The target is a nuclear transport factor 2 family protein from Actinomycetes, possibly a single domain of it.

Target sequence: MSTSTVPAIQRWHDLVQSPDTEALRDLLDDDVVFRSPAMYAPKHGKDQAETFLWAALQVLAPTLRYHQEWLDGDSAVLLFTADVNGLEVSGVDIVRWNSADRFTEFTVMIRPLKGLESVVGAIGAQLEAVQ

The binder is a nanobody, numbered sequentially along its chain rather than by an antibody scheme.

Starting sequence: QVQLQESGGGLVQAGGSLRLSCTASGRTFSTRLYGWFRQAPGKEREFVATVMARADITDYADSVKGRFTISRDNAKNTVYLQMNSLKPEDTAVYYCAASLKYIFGIEGRGKYWGQGTQVTVSS

This is the structural model for those sequences.
């Protein structure tokens, strides 16, 4: 179980343990920028960010573990591992928050390539199901 | 197997607009992702845009975002690329692509490709 003295990061850890759509929306700034490891263009705004992050939580949260974090002012890098369809992945969440303790940036990077493809497939299926 | 046919290419002046169409046939129910790629003379084929076959999830290359819009009409099995504010640098052969997965793969290649349609933007 991960804990943090940074309120936004602690709320994210709580979401990983108990996903909740209202809590996710409240954690995101209206103008948040989300960057997927599988898409070229960033996604702007709370609605788009929630759509992708909610799908990611459904796929990753069951096995997601955080190992290390690096903090610099109002930003952080959070190192994680997960297991999706029997493939281990590791990656980072690169986040920035504002003075209201809401995320303004959320970038996800994942390795290795086959693991990334497994994650993308599972997230794609989640996105298709909610259409 | 999926077959793709592009149409709508042509010559247009800079600042103009053009809409490309791609009609899919065959076993289209298994397609997860449609996309447009382009290849200028002497250059590698490059990603332009994608859309999920059954969700309103799109992606765009930086060079076209805000100017190009990908869309689809599933009743017609057709994918569109609306190209606005065209520049000479957009001159290329444009290829429609389809993938049975939610990604075109590491190399950016689709499972199925059209034959391409020429777009030429004059200054």
């Amino acid at each position: 179980m991960s804990t943090s003295t940074v309120p936004a990061i602690q709320r994210w850890h709580d979401l990983v343990q108990s996903p909740d759509t209202e809590a996710l929306r409240d954690l995101l700034d209206d103008d948040v920028v989300f960057r997927s490891p599988a898409m070229y263009a960033p996604k702007h705004g709370k609605d788009q960010a929630e759509t992708f992050l909610w799908a990611a939580l459904q796929v990753l949260a069951p096995t997601l573990r955080y190992h290390q974090e690096w903090l610099d002012g109002d930003s952080a890098v959070l190192l994680f591992t997960a297991d999706v369809n029997g493939l281990e992945v590791s990656g980072v969440d690169i986040v920035r928050w504002n003075s209201a303790d809401r995320f303004t940036e959320f970038t996800v990077m994942i390795r290795p390539l086959k693991g990334l493809e497994s994650v993308v497939g599972a997230i794609g299926a989640q996105l298709e199901a909610v259409q | 197997q999926v077959q793709l046919q592009e149409s709508g290419g042509g010559l247009v002046q800079a600042g103009g607009s053009l809409r490309l169409s791609c009609t899919a046939s065959g076993r289209t129910f298994s397609t997860r992702l449609y996309g447009w790629f382009r290849q200028a003379p002497g250059k590698e084929r490059e990603f332009v845009a994608t859309v999920m076959a059954r969700a309103d999830i799109t992606d765009y290359a930086d060079s076209v975002k805000g100017r190009f819009t990908i869309s689809r009409d599933n009743a017609k099995n057709t994918v569109y690329l609306q190209m606005n504010s065209l520049k000479p640098e957009d001159t290329a052969v444009y290829y429609c692509a389809a993938s049975l997965k939610y990604i075109f793969g590491i190399e950016g290649r689709g499972k199925y490709w059209g034959q391409g349609t020429q777009v030429t933007v004059s200054s």

The site combines a target loop, P37 to K43, with a helical surface running from L113 to E128. All structures and binding effects here are computed predictions and may be mistaken.

At the start, the binder's CDR2 spans both parts: D59 hydrogen-bonds to the backbone of target Y40 and A41, while R54 forms a salt bridge with target E128. CDR3 lies along the helix, and framework residues F47 and D62 rest against target Y40. Each design edits the incumbent, the best design so far, and is compared with it.

## Design 1

With Y102F, I103T and K111Q, all in CDR3, the nanobody is expected to be a stronger binder. F102 gives up the tyrosine's hydrogen bond to target E128 but still covers G121 and G124, glycines that leave room for a flat ring. Binder R32 gains a salt bridge to E128, which may compensate. T103 only grazes target V120, as isoleucine did, and position 111 stays off the interface. All three edits carry forward.

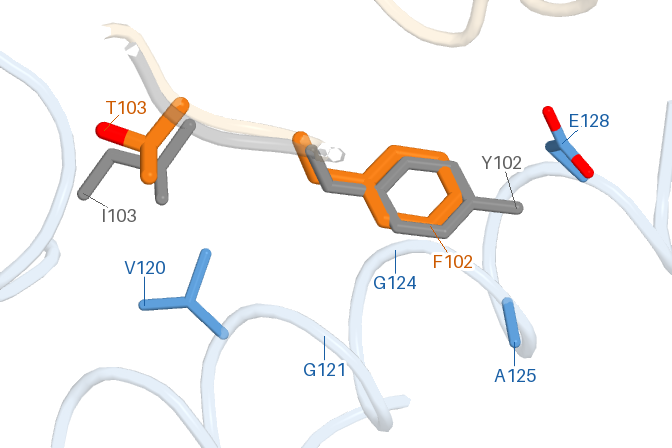
Y102F and I103T near target V120, G121, G124 and E128, with old side chains gray, new ones orange and target residues blue. Throughout, dashed lines are the polar contacts of just the one model drawn; the text counts only contacts that most of the models share.

## Design 2

M52F and A55V in CDR2, with G105A in CDR3, are expected to give a weaker binder. Binder F52 keeps target G124 and L127 but loses E128, and V55 shifts from Q131 to E128. Position 105 makes no lasting contact. Binder I57 trades target M39 and F52 for L127, and D62 leaves Y40, so a looser hold on the loop may be the cost.

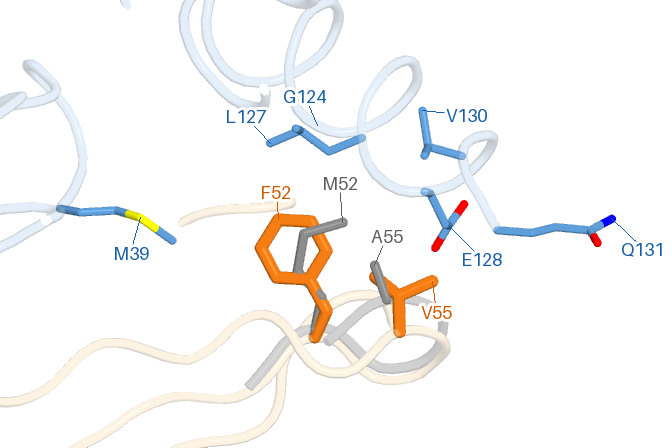
M52F and A55V beside target M39, G124, L127, E128 and Q131.

## Design 3

Combining M52F and A55V with R109Y in CDR3 is expected to make a much weaker binder. V55 now touches both target E128 and Q131, while position 109 engages nothing before or after. Binder I57 and D62 again slip off the loop, and F102 loses target G121, although F104 gains L116. These shifts do not clearly explain so large a drop.

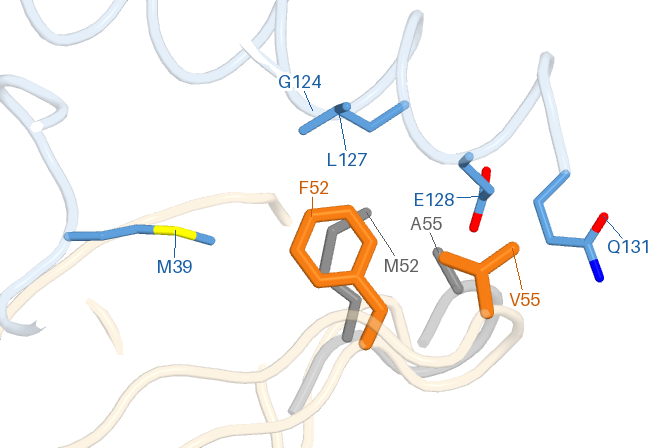
M52F and A55V with target G124, L127, E128 and Q131.

## Design 4

R32E in CDR1, R54K in CDR2 and F102L in CDR3 yield what is expected to be a much weaker binder. The complex cannot be modelled reliably, so only the old contacts offer clues. Both arginines paired with target E128, which a glutamate at 32 would probably repel, and leucine lacks the flat face that covered the helix glycines.

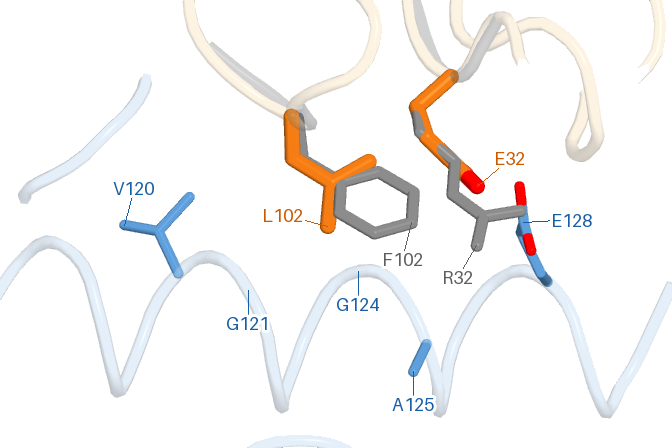
F102L and R32E laid onto the incumbent's pose, near target G121, G124 and E128.

## Design 5

The CDR2 edits R54S, A55P and D59Y are expected to produce a far weaker binder. Its placement is uncertain. Serine cannot replace the salt bridge to target E128, proline may strain the turn beside Q131, and tyrosine is probably too bulky where aspartate met the backbone of Y40 and A41.

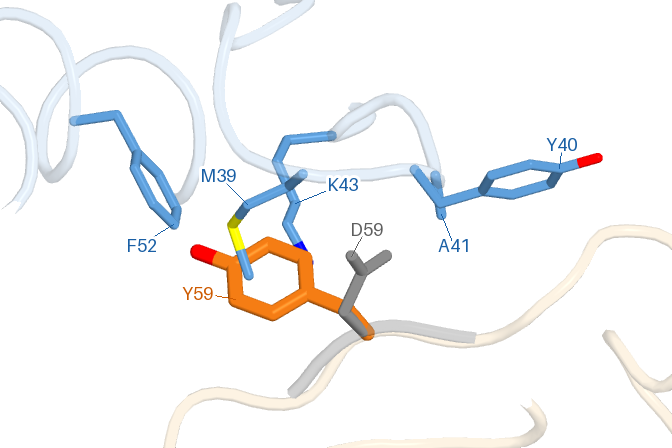
D59Y overlaid on the incumbent's pose, among target M39, Y40, A41 and K43.

## Design 6

A much weaker binder is also expected from R32L, R54A and A55L. No dependable binding mode emerges. The edits strip away both positive partners of target E128 and add bulk beside Q131, plausibly leaving an acid facing hydrophobic groups that cannot balance its charge.

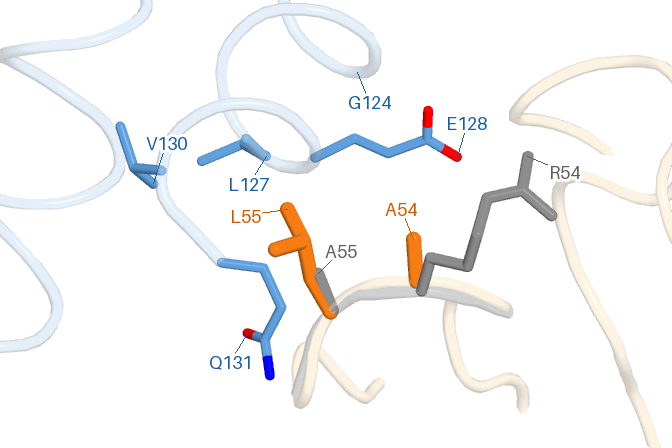
A55L and R54A set onto the incumbent's pose, near target L127, E128 and Q131.

## Design 7

With M52R and R54K in CDR2 and L100E in CDR3, the design is expected to be a far weaker binder, and its position on the target is unresolved. Arginine brings charge to where methionine lay against target G124 and hydrophobic L127, and lysine shortens the reach toward E128. L100 had no stable target contact, so any effect there may be indirect.

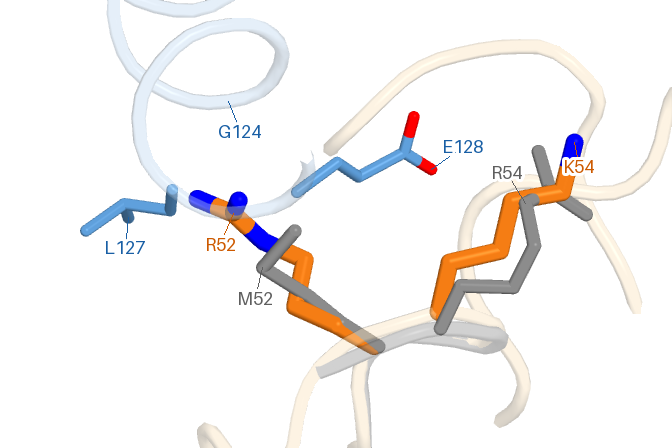
M52R and R54K superimposed on the incumbent's pose, facing target G124, L127 and E128.

## Design 8

R32K, M52F and the CDR3 edit G110F are expected to make a stronger binder. K32 preserves the salt bridge to target E128, binder F52 sits against G124 and L127, and position 110 remains out of contact. Binder I57 exchanges target M39 for L127 and F102 loses G121, but F104 gains A38 and L116. That ring's link between loop and helix may be the benefit, though no single edit can be credited. This becomes the incumbent.

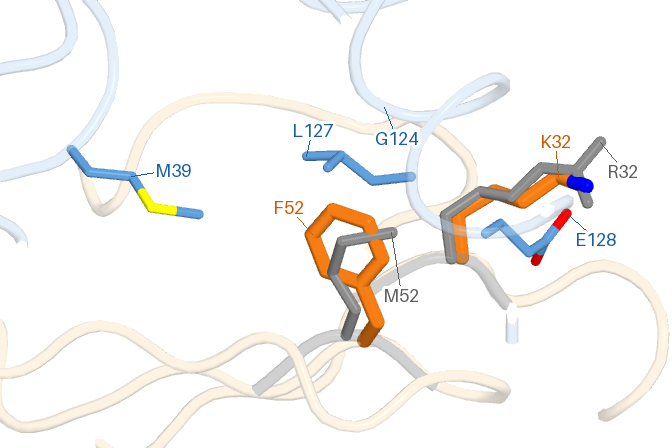
M52F and R32K with target M39, G124, L127 and E128.

## Design 9

R54Y, D59N and F102M together are expected to give a much weaker binder. No trustworthy complex results. Tyrosine removes a charge paired with target E128, asparagine is likely a poorer acceptor for the loop backbone, and flexible methionine replaces the ring over target G124, A125 and E128.

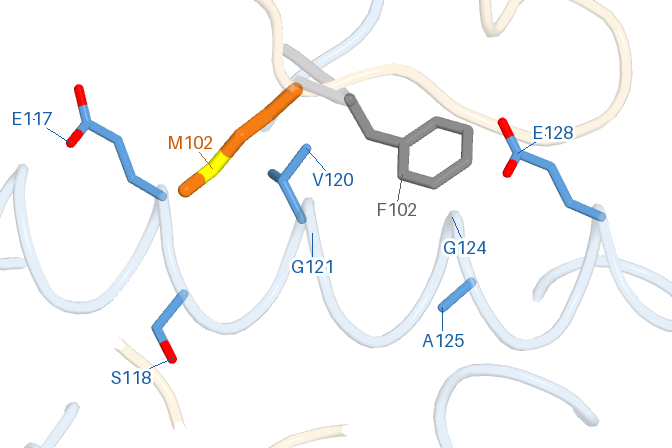
F102M by target G121, G124, A125 and E128.

## Design 10

The design carrying D59G, T103N and F104L is expected to be a far weaker binder, with no well-defined placement. Glycine has no side chain to bond with the target loop, and leucine may underfill the space that F104 occupied among target A38, L116, E117 and V120. T103 only brushed V120, making it a less likely cause.

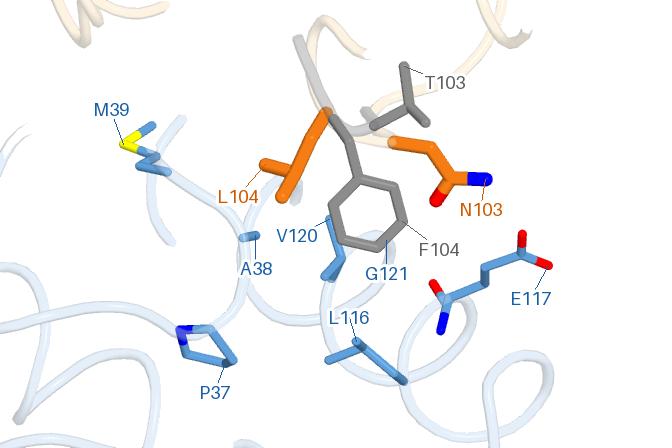
F104L and T103N laid onto the incumbent's pose, near target A38, L116, E117 and V120.

## Design 11

From F52A, D59N and F102M, a much weaker binder is expected. The binding mode is again unclear. R54 is intact, so keeping it is not enough. Removing both rings around target G124 while neutralizing D59 probably undermines the helix and loop contacts at once.

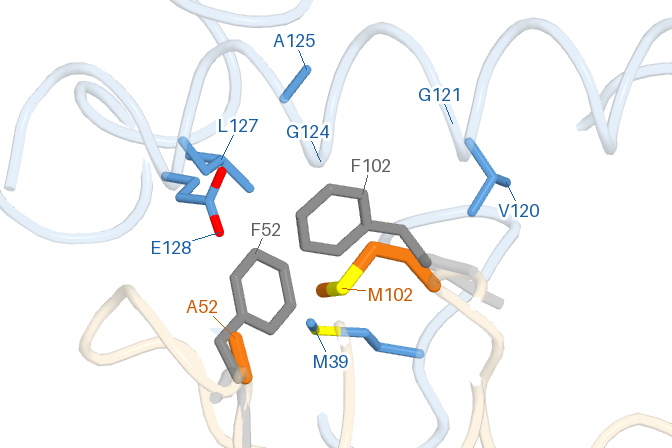
F102M and F52A overlaid on the incumbent's pose, around target G124, A125, L127 and E128.

## Design 12

A55V in CDR2, with E107P and R109Y in CDR3, is expected to be a stronger binder. V55 adds target E128 to its Q131 contact. In the incumbent, R109 forms a salt bridge with target E117; tyrosine instead hydrogen-bonds to that residue and lies against it. P107, like the glutamate before it, stays off the target, but may stiffen CDR3.

All three edits are kept. M52F, A55V and R109Y were the very edits of design 3, so their value appears to depend on the surrounding sequence.

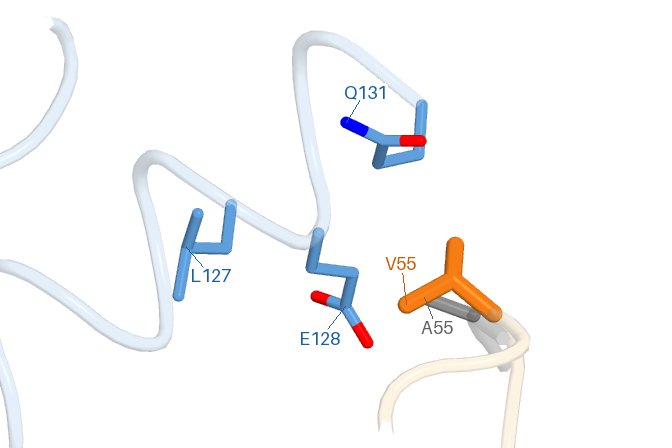
A55V beside target L127, E128 and Q131.

## Design 13

R54K, F102Y and F104W are expected to make a far weaker binder. K54 still touches target E128 but forms no salt bridge. Y102 regains its hydrogen bond to E128 and reaches V120 and G121, while W104 keeps the phenylalanine's neighbors. Binder Y109 loses target E117. Broader aromatic contact apparently fails to offset the lost interactions with the two glutamates.

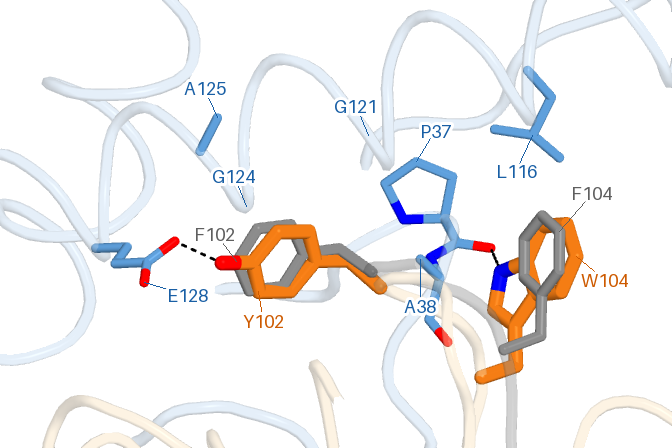
F104W and F102Y among target A38, L116, G121, G124 and E128.

## Design 14

With V55Q, I57Y and T58W in CDR2, a much weaker binder is expected. Q55 retains target E128 and Q131, Y57 extends from L127 to target T51 and F52, and W58 keeps the backbone hydrogen bond to K43. The contacts do not explain the decline, though the larger side chains may crowd CDR2.

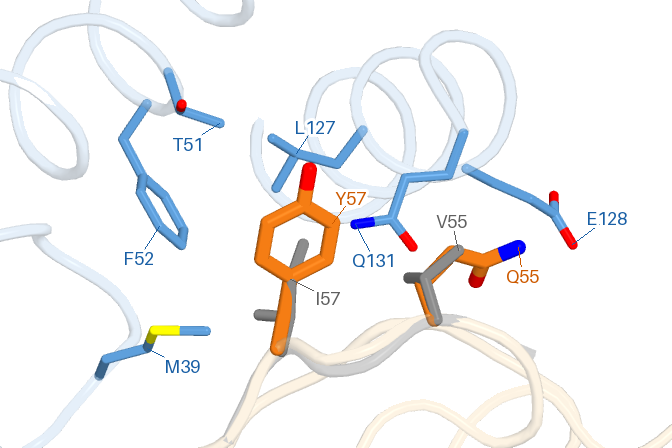
I57Y and V55Q near target T51, F52, L127, E128 and Q131.

## Design 15

I57W, D59S and T103W give a design expected to be a far weaker binder. It cannot be placed with confidence. Serine may be too short to reproduce aspartate's bonds to the target loop, and the tryptophans may not fit where smaller residues met target L127 and V120.

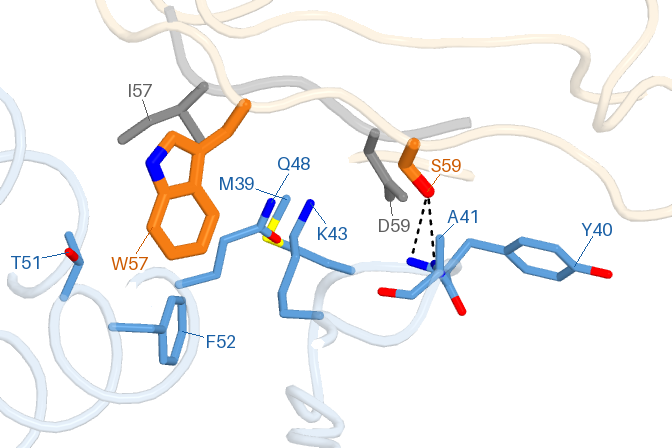
I57W and D59S set onto the incumbent's pose, near target M39, Y40, A41 and F52.

## Design 16

R54K, D59E and T103R are expected to result in a much weaker binder. Lysine again touches target E128 without a salt bridge. E59 keeps the backbone hydrogen bonds but leans against A41 instead of Y40, and binder T58 loses its bond to target K43. R103 gains a salt bridge to target E117, while F104 moves off L116 and E117 toward M39. Even these charge-preserving edits at 54 and 59 may disturb the fit.

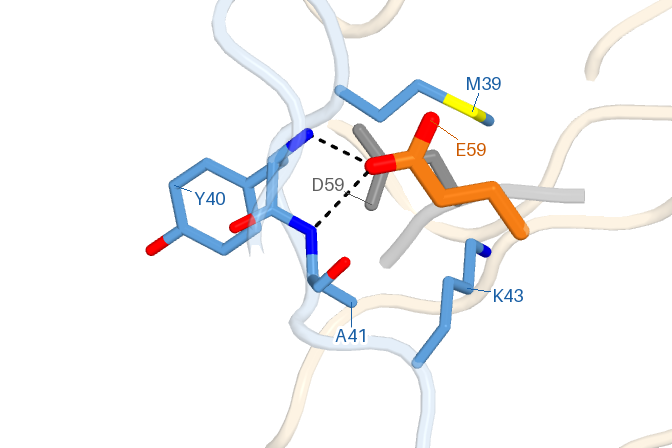
D59E against target M39, Y40, A41 and K43.

## What the target wants

Design 12 is the best overall and is expected to be a much stronger binder than the starting nanobody.

Final sequence: QVQLQESGGGLVQAGGSLRLSCTASGRTFSTKLYGWFRQAPGKEREFVATVFARVDITDYADSVKGRFTISRDNAKNTVYLQMNSLKPEDTAVYYCAASLKFTFGIPGYFQYWGQGTQVTVSS

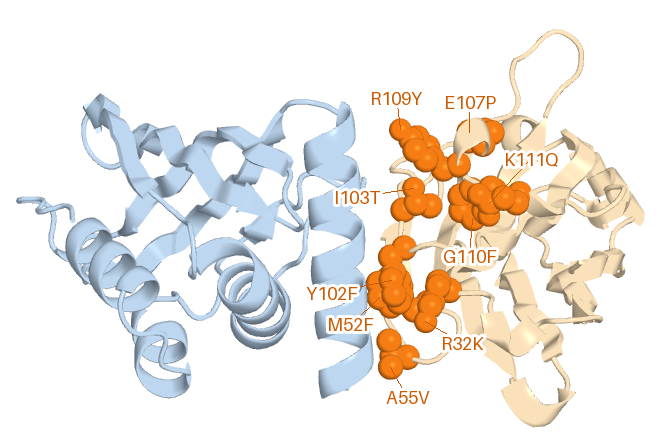
The final complex, with the target pale blue, the binder pale orange and side chains that differ from the start as orange spheres.

The predictions favor positive charge around target E128, from arginine at binder 54 and lysine or arginine at 32. At the target loop they favor aspartate at 59, supported by the T58 backbone and framework F47, D62 and K65. Every design that replaces R54 or D59 is expected to be a much weaker binder, although neither was changed alone.

Along the helix, the favored binder has phenylalanines at 52 and 102 around target G124, and another at 104 between A38 and L116. Compact hydrophobic residues at 55 and 57 cover the helix end, and Y109 engages target E117.

The predictions argue against stripping positive charge from around E128, replacing these rings with aliphatic side chains, or adding bulk at 57 to 59. Extra contacts alone do not ensure stronger predicted binding, and edits that fare poorly in one sequence can merit another try in a different one.